Scientist: The target is D-aminoacyl-tRNA deacylase from Xanthomonas oryzae pv. oryzae: MLALIQRVTRASVTVDDRIVGQIGPGLLALIGVEPGDRDAQTRRLAERLLSYRVFSDDAGKMNRSLTDTNGGLLLVSQFTLAADTSSGNRPGFSTAAPPEEAERAFNQLVDICREKHRGGVETGRFGAHMVVDLVNDGPVTFLLRP

The starting design is a 73-residue minibinder: SKTEKAVKQILEKHNPEEAALVIILYLLGYYLSGSNPELVDYDPEKDVIYADGVTIELDPKNRIAYFVLRQYQ

Predicted structure:
């Protein structure tokens, strides 16, 4: 399971011209599910998302996490993050989980994040055509693994 | 290389602060394309990054991006 995180001052997800999830200051996380992602990988990624130190402290150093700031977490599924595209004009599903497996793992990640995090946890709509609107903070971008 | 061309075009279009943001969003498009540089393009006229499963529309002066996400087909 992979997370590509972007620090934002705000972000929202729109489906069919309607906002389905939104946050203020926090993280946008684009999630790719890999085949065989299990509870342990999903819990570890959730812990890393919430504890990753990317927010400034009083000295201006990136020493604070979402947990420390009660920042928003916007979780958006994007299978191409986990795809192998090294050969051809279509992503290789050998490195991305099938949609049904991916949806179950993604929903599990959301549930764990909501269970552990006091800040807002919002999502897009799995499998939908989504538009994510964000204001970049930094910019600060990282690829996280469990 | 294709990436070198894209970076050059970004630097020509934007001031250094804006260009740094656009280059990072280009890198995000690269990761979203399974780390395949052939699937990532920058259009300097439209100020758009095309990647696999995502189109990133840019307003770097205001630090705004729009990720137009496509899903399973």
């Amino acid at each position: 399971m992979l997370a590509l995180i972007q620090r934002v001052t705000r972000a929202s997800v729109t489906v069919d011209d309607r906002i389905v999830g939104q946050i203020g200051p926090g993280l946008l996380a684009l999630i790719g599910v890999e085949p065989g992602d299990r509870d342990a990988q999903t819990r570890r990624l959730a812990e890393r998302l919430l504890s990753y130190r990317v927010f400034s402290d009083d000295a201006g150093k990136m020493n604070r996490s979402l947990t420390d700031t009660n920042g928003g977490l916007l979780l958006v599924s994007q299978f191409t993050l986990a795809a192998d595209t090294s050969s051809g004009n279509r992503p290789g599903f050998s490195t991305a989980a099938p949609p049904e497996e991916a949806e179950r793992a993604f929903n599990q990640l959301v549930d764990i994040c909501r269970e552990k995090h006091r800040g807002g946890v919002e999502t897009g709509r799995f499998g939908a055509h989504m538009v994510v609107d964000l204001v970049n903070d930094g910019p600060v971008t990282f690829l996280l693994r469990p | 290389s294709k990436t070198e061309k894209a970076v050059k075009q970004i630097l020509e279009k934007h001031n250094p602060e804006e260009a740094a943001l656009v280059i990072i969003l280009y890198l995000l498009g690269y990761y979203l394309s399974g780390s395949n540089p052939e699937l990532v393009d920058y259009d300097p006229e439209k100020d758009v990054i095309y990647a696999d499963g995502v189109t990133i529309e840019l307003d770097p002066k205001n630090r705004i991006a729009y990720f137009v996400l496509r899903q399973y087909q």

How does it sit?

Colleague: Its fourth strand pairs with the target's backbone from M130 to N136, while its second helix covers target L4, L30 and L143. All structures and binding changes here are computed predictions, not laboratory measurements.

Scientist: What does the binder mutant D52P/Y66R/V68T do?

Colleague: D52 and Y66 lie against target T80 and D133 respectively, while V68 skims the target strand. The mutant is predicted to stabilize the complex and becomes the baseline. R66 forms a salt bridge with target D133; P52 and T68 make little contact. Charge pairing may help, but no mutation is isolated.

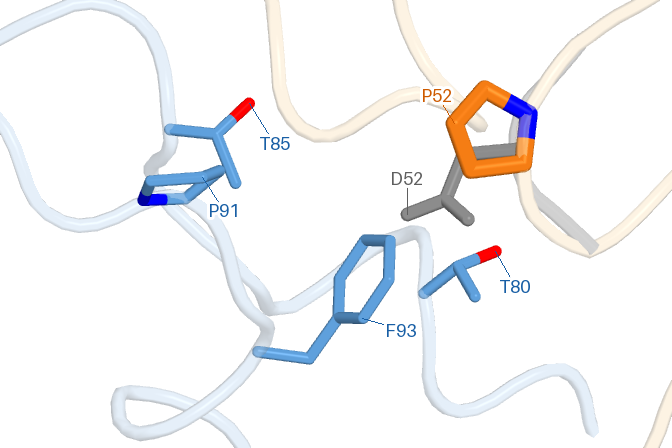
D52P near target T80 and F93, with the old side chain gray, the new one orange and target residues blue. Dashes in these pictures mark polar contacts in a single prediction; the text counts only contacts that most of the models share.

Scientist: And L25Y/A65Y/R66H?

Colleague: L25 grazes target N136, A65 pairs with target L134, and R66 holds the salt bridge. This is a predicted loss. Both tyrosines add contacts, but H66 offers target D133 only a hydrogen bond. Lost charge or added bulk could be responsible.

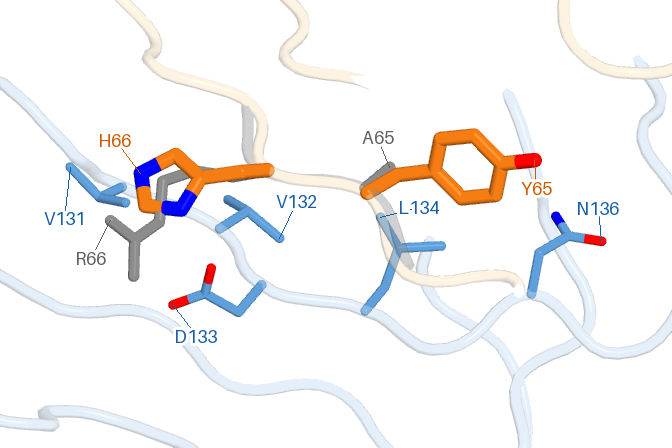
A65Y and R66H beside target D133, L134 and N136.

Scientist: What about G34Q/A65I?

Colleague: G34 and A65 make backbone hydrogen bonds with target T85 and L134. Predicted stability is essentially unchanged, so the baseline stays. Q34 reaches target A83 and D84 instead, and I65 keeps the pairing, suggesting an even trade.

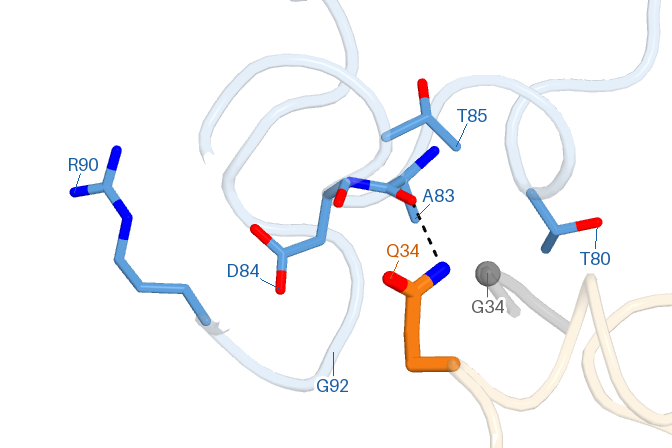
G34Q near target A83, D84 and T85.

Scientist: How does G34T/S35N/R63Y fare?

Colleague: G34 bonds to target T85, S35 brushes that loop, and R63 bonds to target N136 and G138. The mutant is predicted to destabilize the complex. T34 and N35 bond to target S87 and D84, while Y63 loses target G138. Binder Y31 also leaves target L4 and L143, perhaps costing hydrophobic burial.

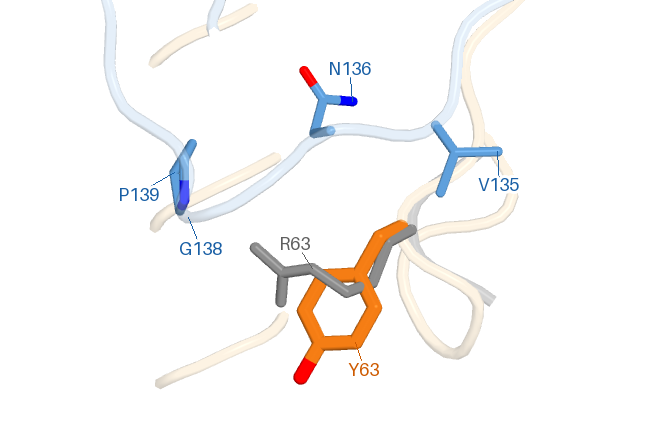
R63Y beside target N136 and G138.

Scientist: What happens with L25I/F67I/T68D?

Colleague: L25 and T68 hardly touch the target, whereas F67 rests on target L28, L30, V132 and L134. The prediction stays about level. I67 gives up that packing but keeps its backbone pairing, and D68 bonds to target H129. Either the ring is dispensable or the other mutations compensate.

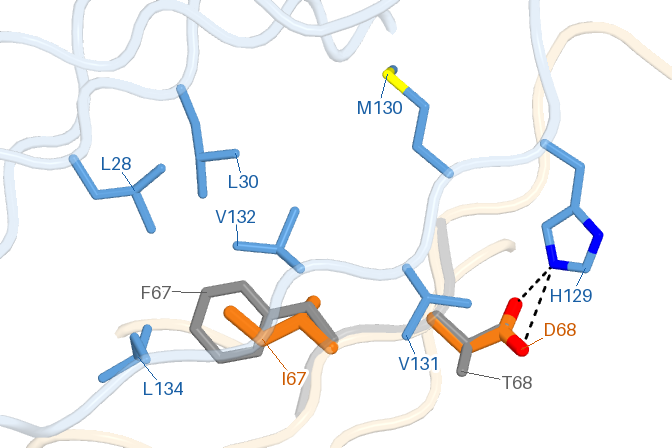
F67I and T68D with target L30, H129, V132 and L134.

Scientist: And R63Y/L69W?

Colleague: R63 bonds to target N136 and G138; L69 nestles against target Q78, M130 and V132. The predicted loss is large. Y63 again loses target G138, W69 reaches target L30, and binder Y31 and L32 lose contacts with target leucines. The bulky tryptophan may displace the helix, though it is not changed alone.

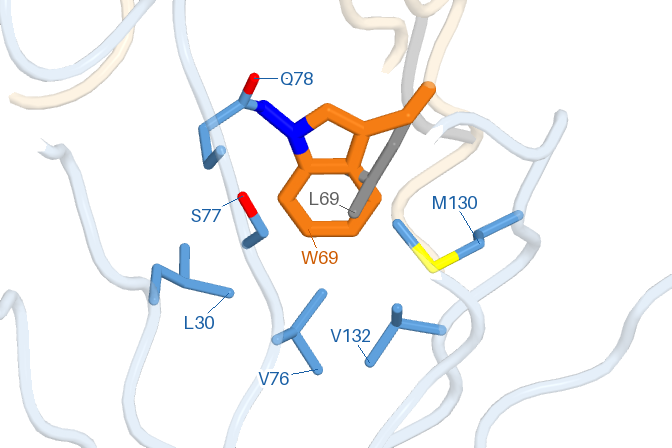
L69W among target L30, Q78, M130 and V132.

Scientist: What does I24N/F67I give?

Colleague: I24 leans on target P139, and F67 covers the hydrophobic patch around target V132. The pair gives a predicted gain and becomes the baseline. N24 keeps its predecessor's contact and adds hydrogen bonds to target Q6 and T141, while I67 retains only backbone pairing. An amide, both donor and acceptor, plausibly suits those polar partners, although the mutations arrive together.

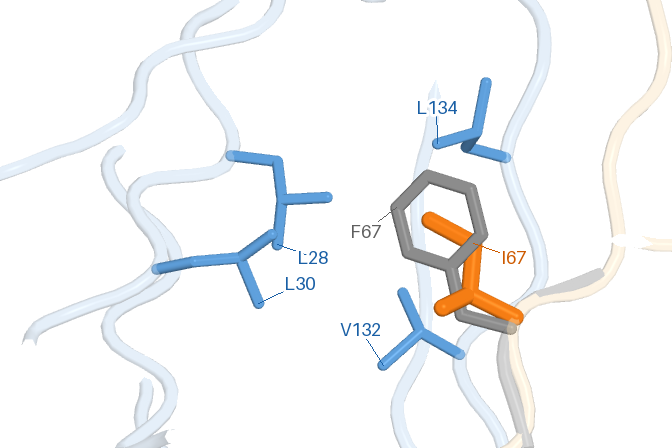
F67I facing target L28, L30, V132 and L134.

Scientist: How about L25I/R63K?

Colleague: L25 now grazes target Q6, and R63's side chain bonds to target N136 and G138. No appreciable change is predicted. I25 remains peripheral, and K63 keeps only backbone pairing with target N136, suggesting arginine's extra bonds are dispensable.

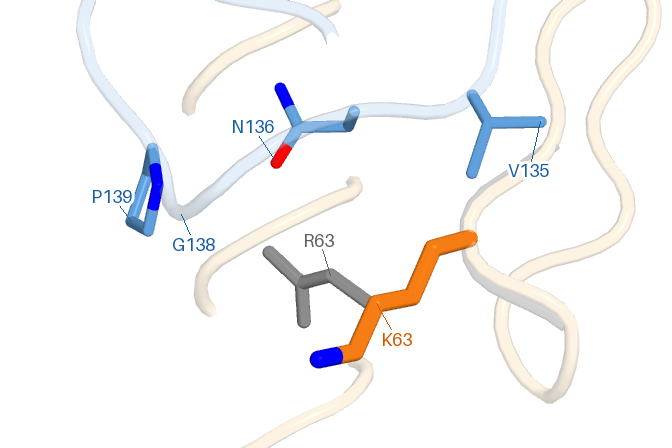
R63K beside target N136 and G138.

Scientist: And L25I alone?

Colleague: L25 has just that glancing contact with target Q6. Predicted stability holds steady. I25 only brushes target Q6 and N136, probably too lightly for the shift in branching to matter.

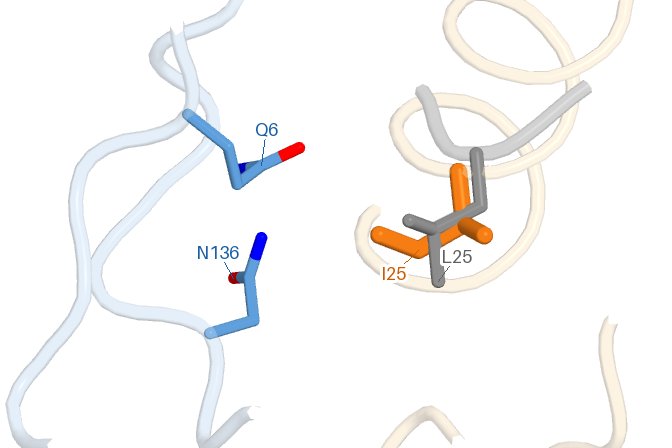
L25I near target Q6 and N136.

Scientist: What does N24T do?

Colleague: N24 bonds to target Q6 and T141 and touches target P139. Threonine is predicted to destabilize the complex. It keeps the proline contact but loses both hydrogen bonds, presumably because it is too short. This single mutation supports a role for asparagine's polar contacts.

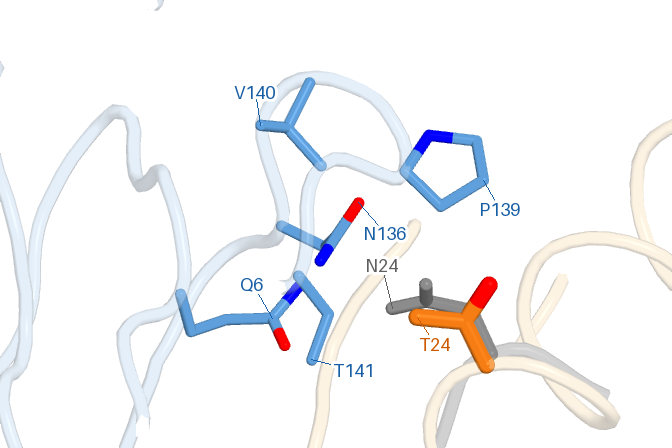
N24T with target Q6, P139 and T141.

Scientist: What about L21Y/N24M/S33Y?

Colleague: L21 rests on target N136, N24 bridges target Q6 and T141, and S33's backbone bonds to target T85. A large loss is predicted. The tyrosines add hydrogen bonds to target N136 and T80, but M24 loses the bridge, and binder Y31 and L32 shed hydrophobic contacts. Those losses probably outweigh the additions.

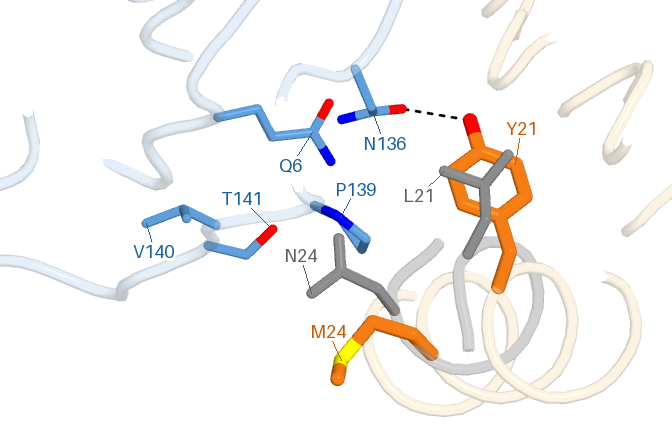
N24M and L21Y near target Q6, N136, P139 and T141.

Scientist: How does I67M compare?

Colleague: I67 only pairs its backbone with target V132. The predicted effect is neutral. Methionine adds packing against that valine, apparently to little benefit, so isoleucine stays.

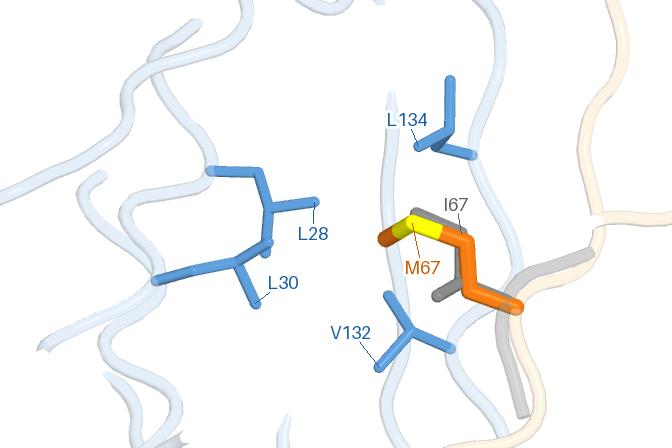
I67M facing target L30, V132 and L134.

Scientist: And L28M/E38D/A65I?

Colleague: Binder L28, E38 and A65 touch target L4, N89 and L134 respectively. Neither gain nor loss is predicted. M28 shifts to target Q6, the shorter D38 mostly withdraws, and I65 keeps its contacts. Binder N24 loses its bond to target Q6, so that particular bond may be expendable here.

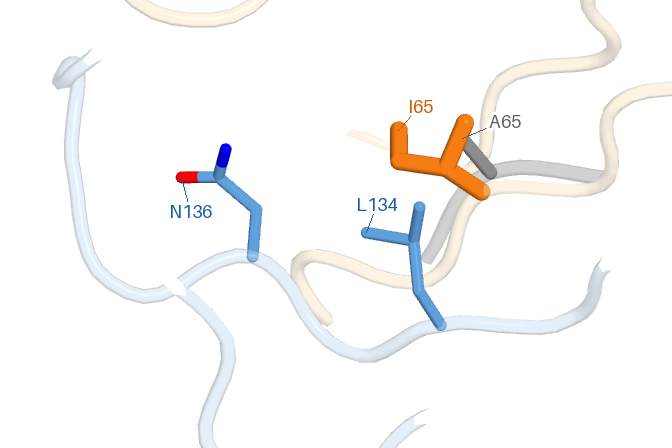
A65I beside target L134 and N136.

Scientist: What comes of N24Y/L32F?

Colleague: N24 bonds to target Q6 and T141; L32 sits among target L4, L30, Q78 and L81. The mutant is predicted to destabilize the complex greatly. Y24 trades hydrogen bonds for packing, and F32 loses target L4 and L30, plus a backbone bond to target T80. Both rings may fit poorly, but their effects cannot be separated.

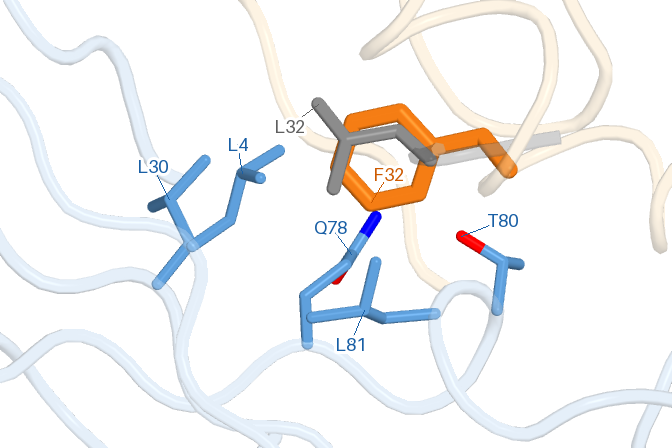
L32F among target L4, L30, Q78 and L81.

Scientist: What about G53Y?

Colleague: G53, in a loop, scarcely reaches target Q78. This is a predicted gain, and it is kept. Y53 lies against target F79, T80 and F93. Its ring likely covers aromatic surface that glycine, lacking a side chain, cannot.

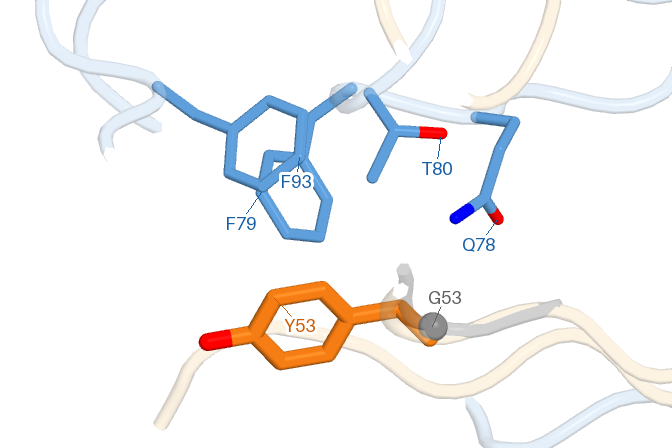
G53Y with target F79, T80 and F93.

Scientist: Which design is best overall?

Colleague: The one carrying I24N/D52P/G53Y/Y66R/F67I/V68T. It is predicted to form a far more stable complex than the start, with a confidently modelled interface: SKTEKAVKQILEKHNPEEAALVINLYLLGYYLSGSNPELVDYDPEKDVIYAPYVTIELDPKNRIARITLRQYQ

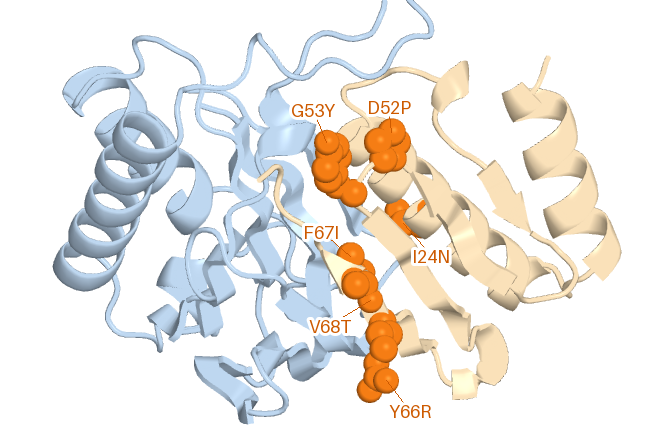
The whole final complex, with the target pale blue, the binder pale orange and side chains that differ from the start as orange spheres.

Scientist: So what does this target want from a binder?

Colleague: The predictions favor a strand paired along target M130 to N136, and a helix that sets binder L28, Y31 and L32 against the target's leucines. Single mutations support asparagine at binder position 24, bonding to target Q6 and T141, and tyrosine at 53, against target F79 and F93. Arginine at 66, opposite target D133, looks useful, though that evidence comes only from combinations.

Binder positions 25 and 67 tolerate the modest hydrophobic swaps tried, and 63 accepts lysine. The predictions disfavor giving up the amide at 24, along with combinations placing large aromatics at 32, 63 or 69. Extra contacts seem a poor bargain when the helix loses its hydrophobic seat.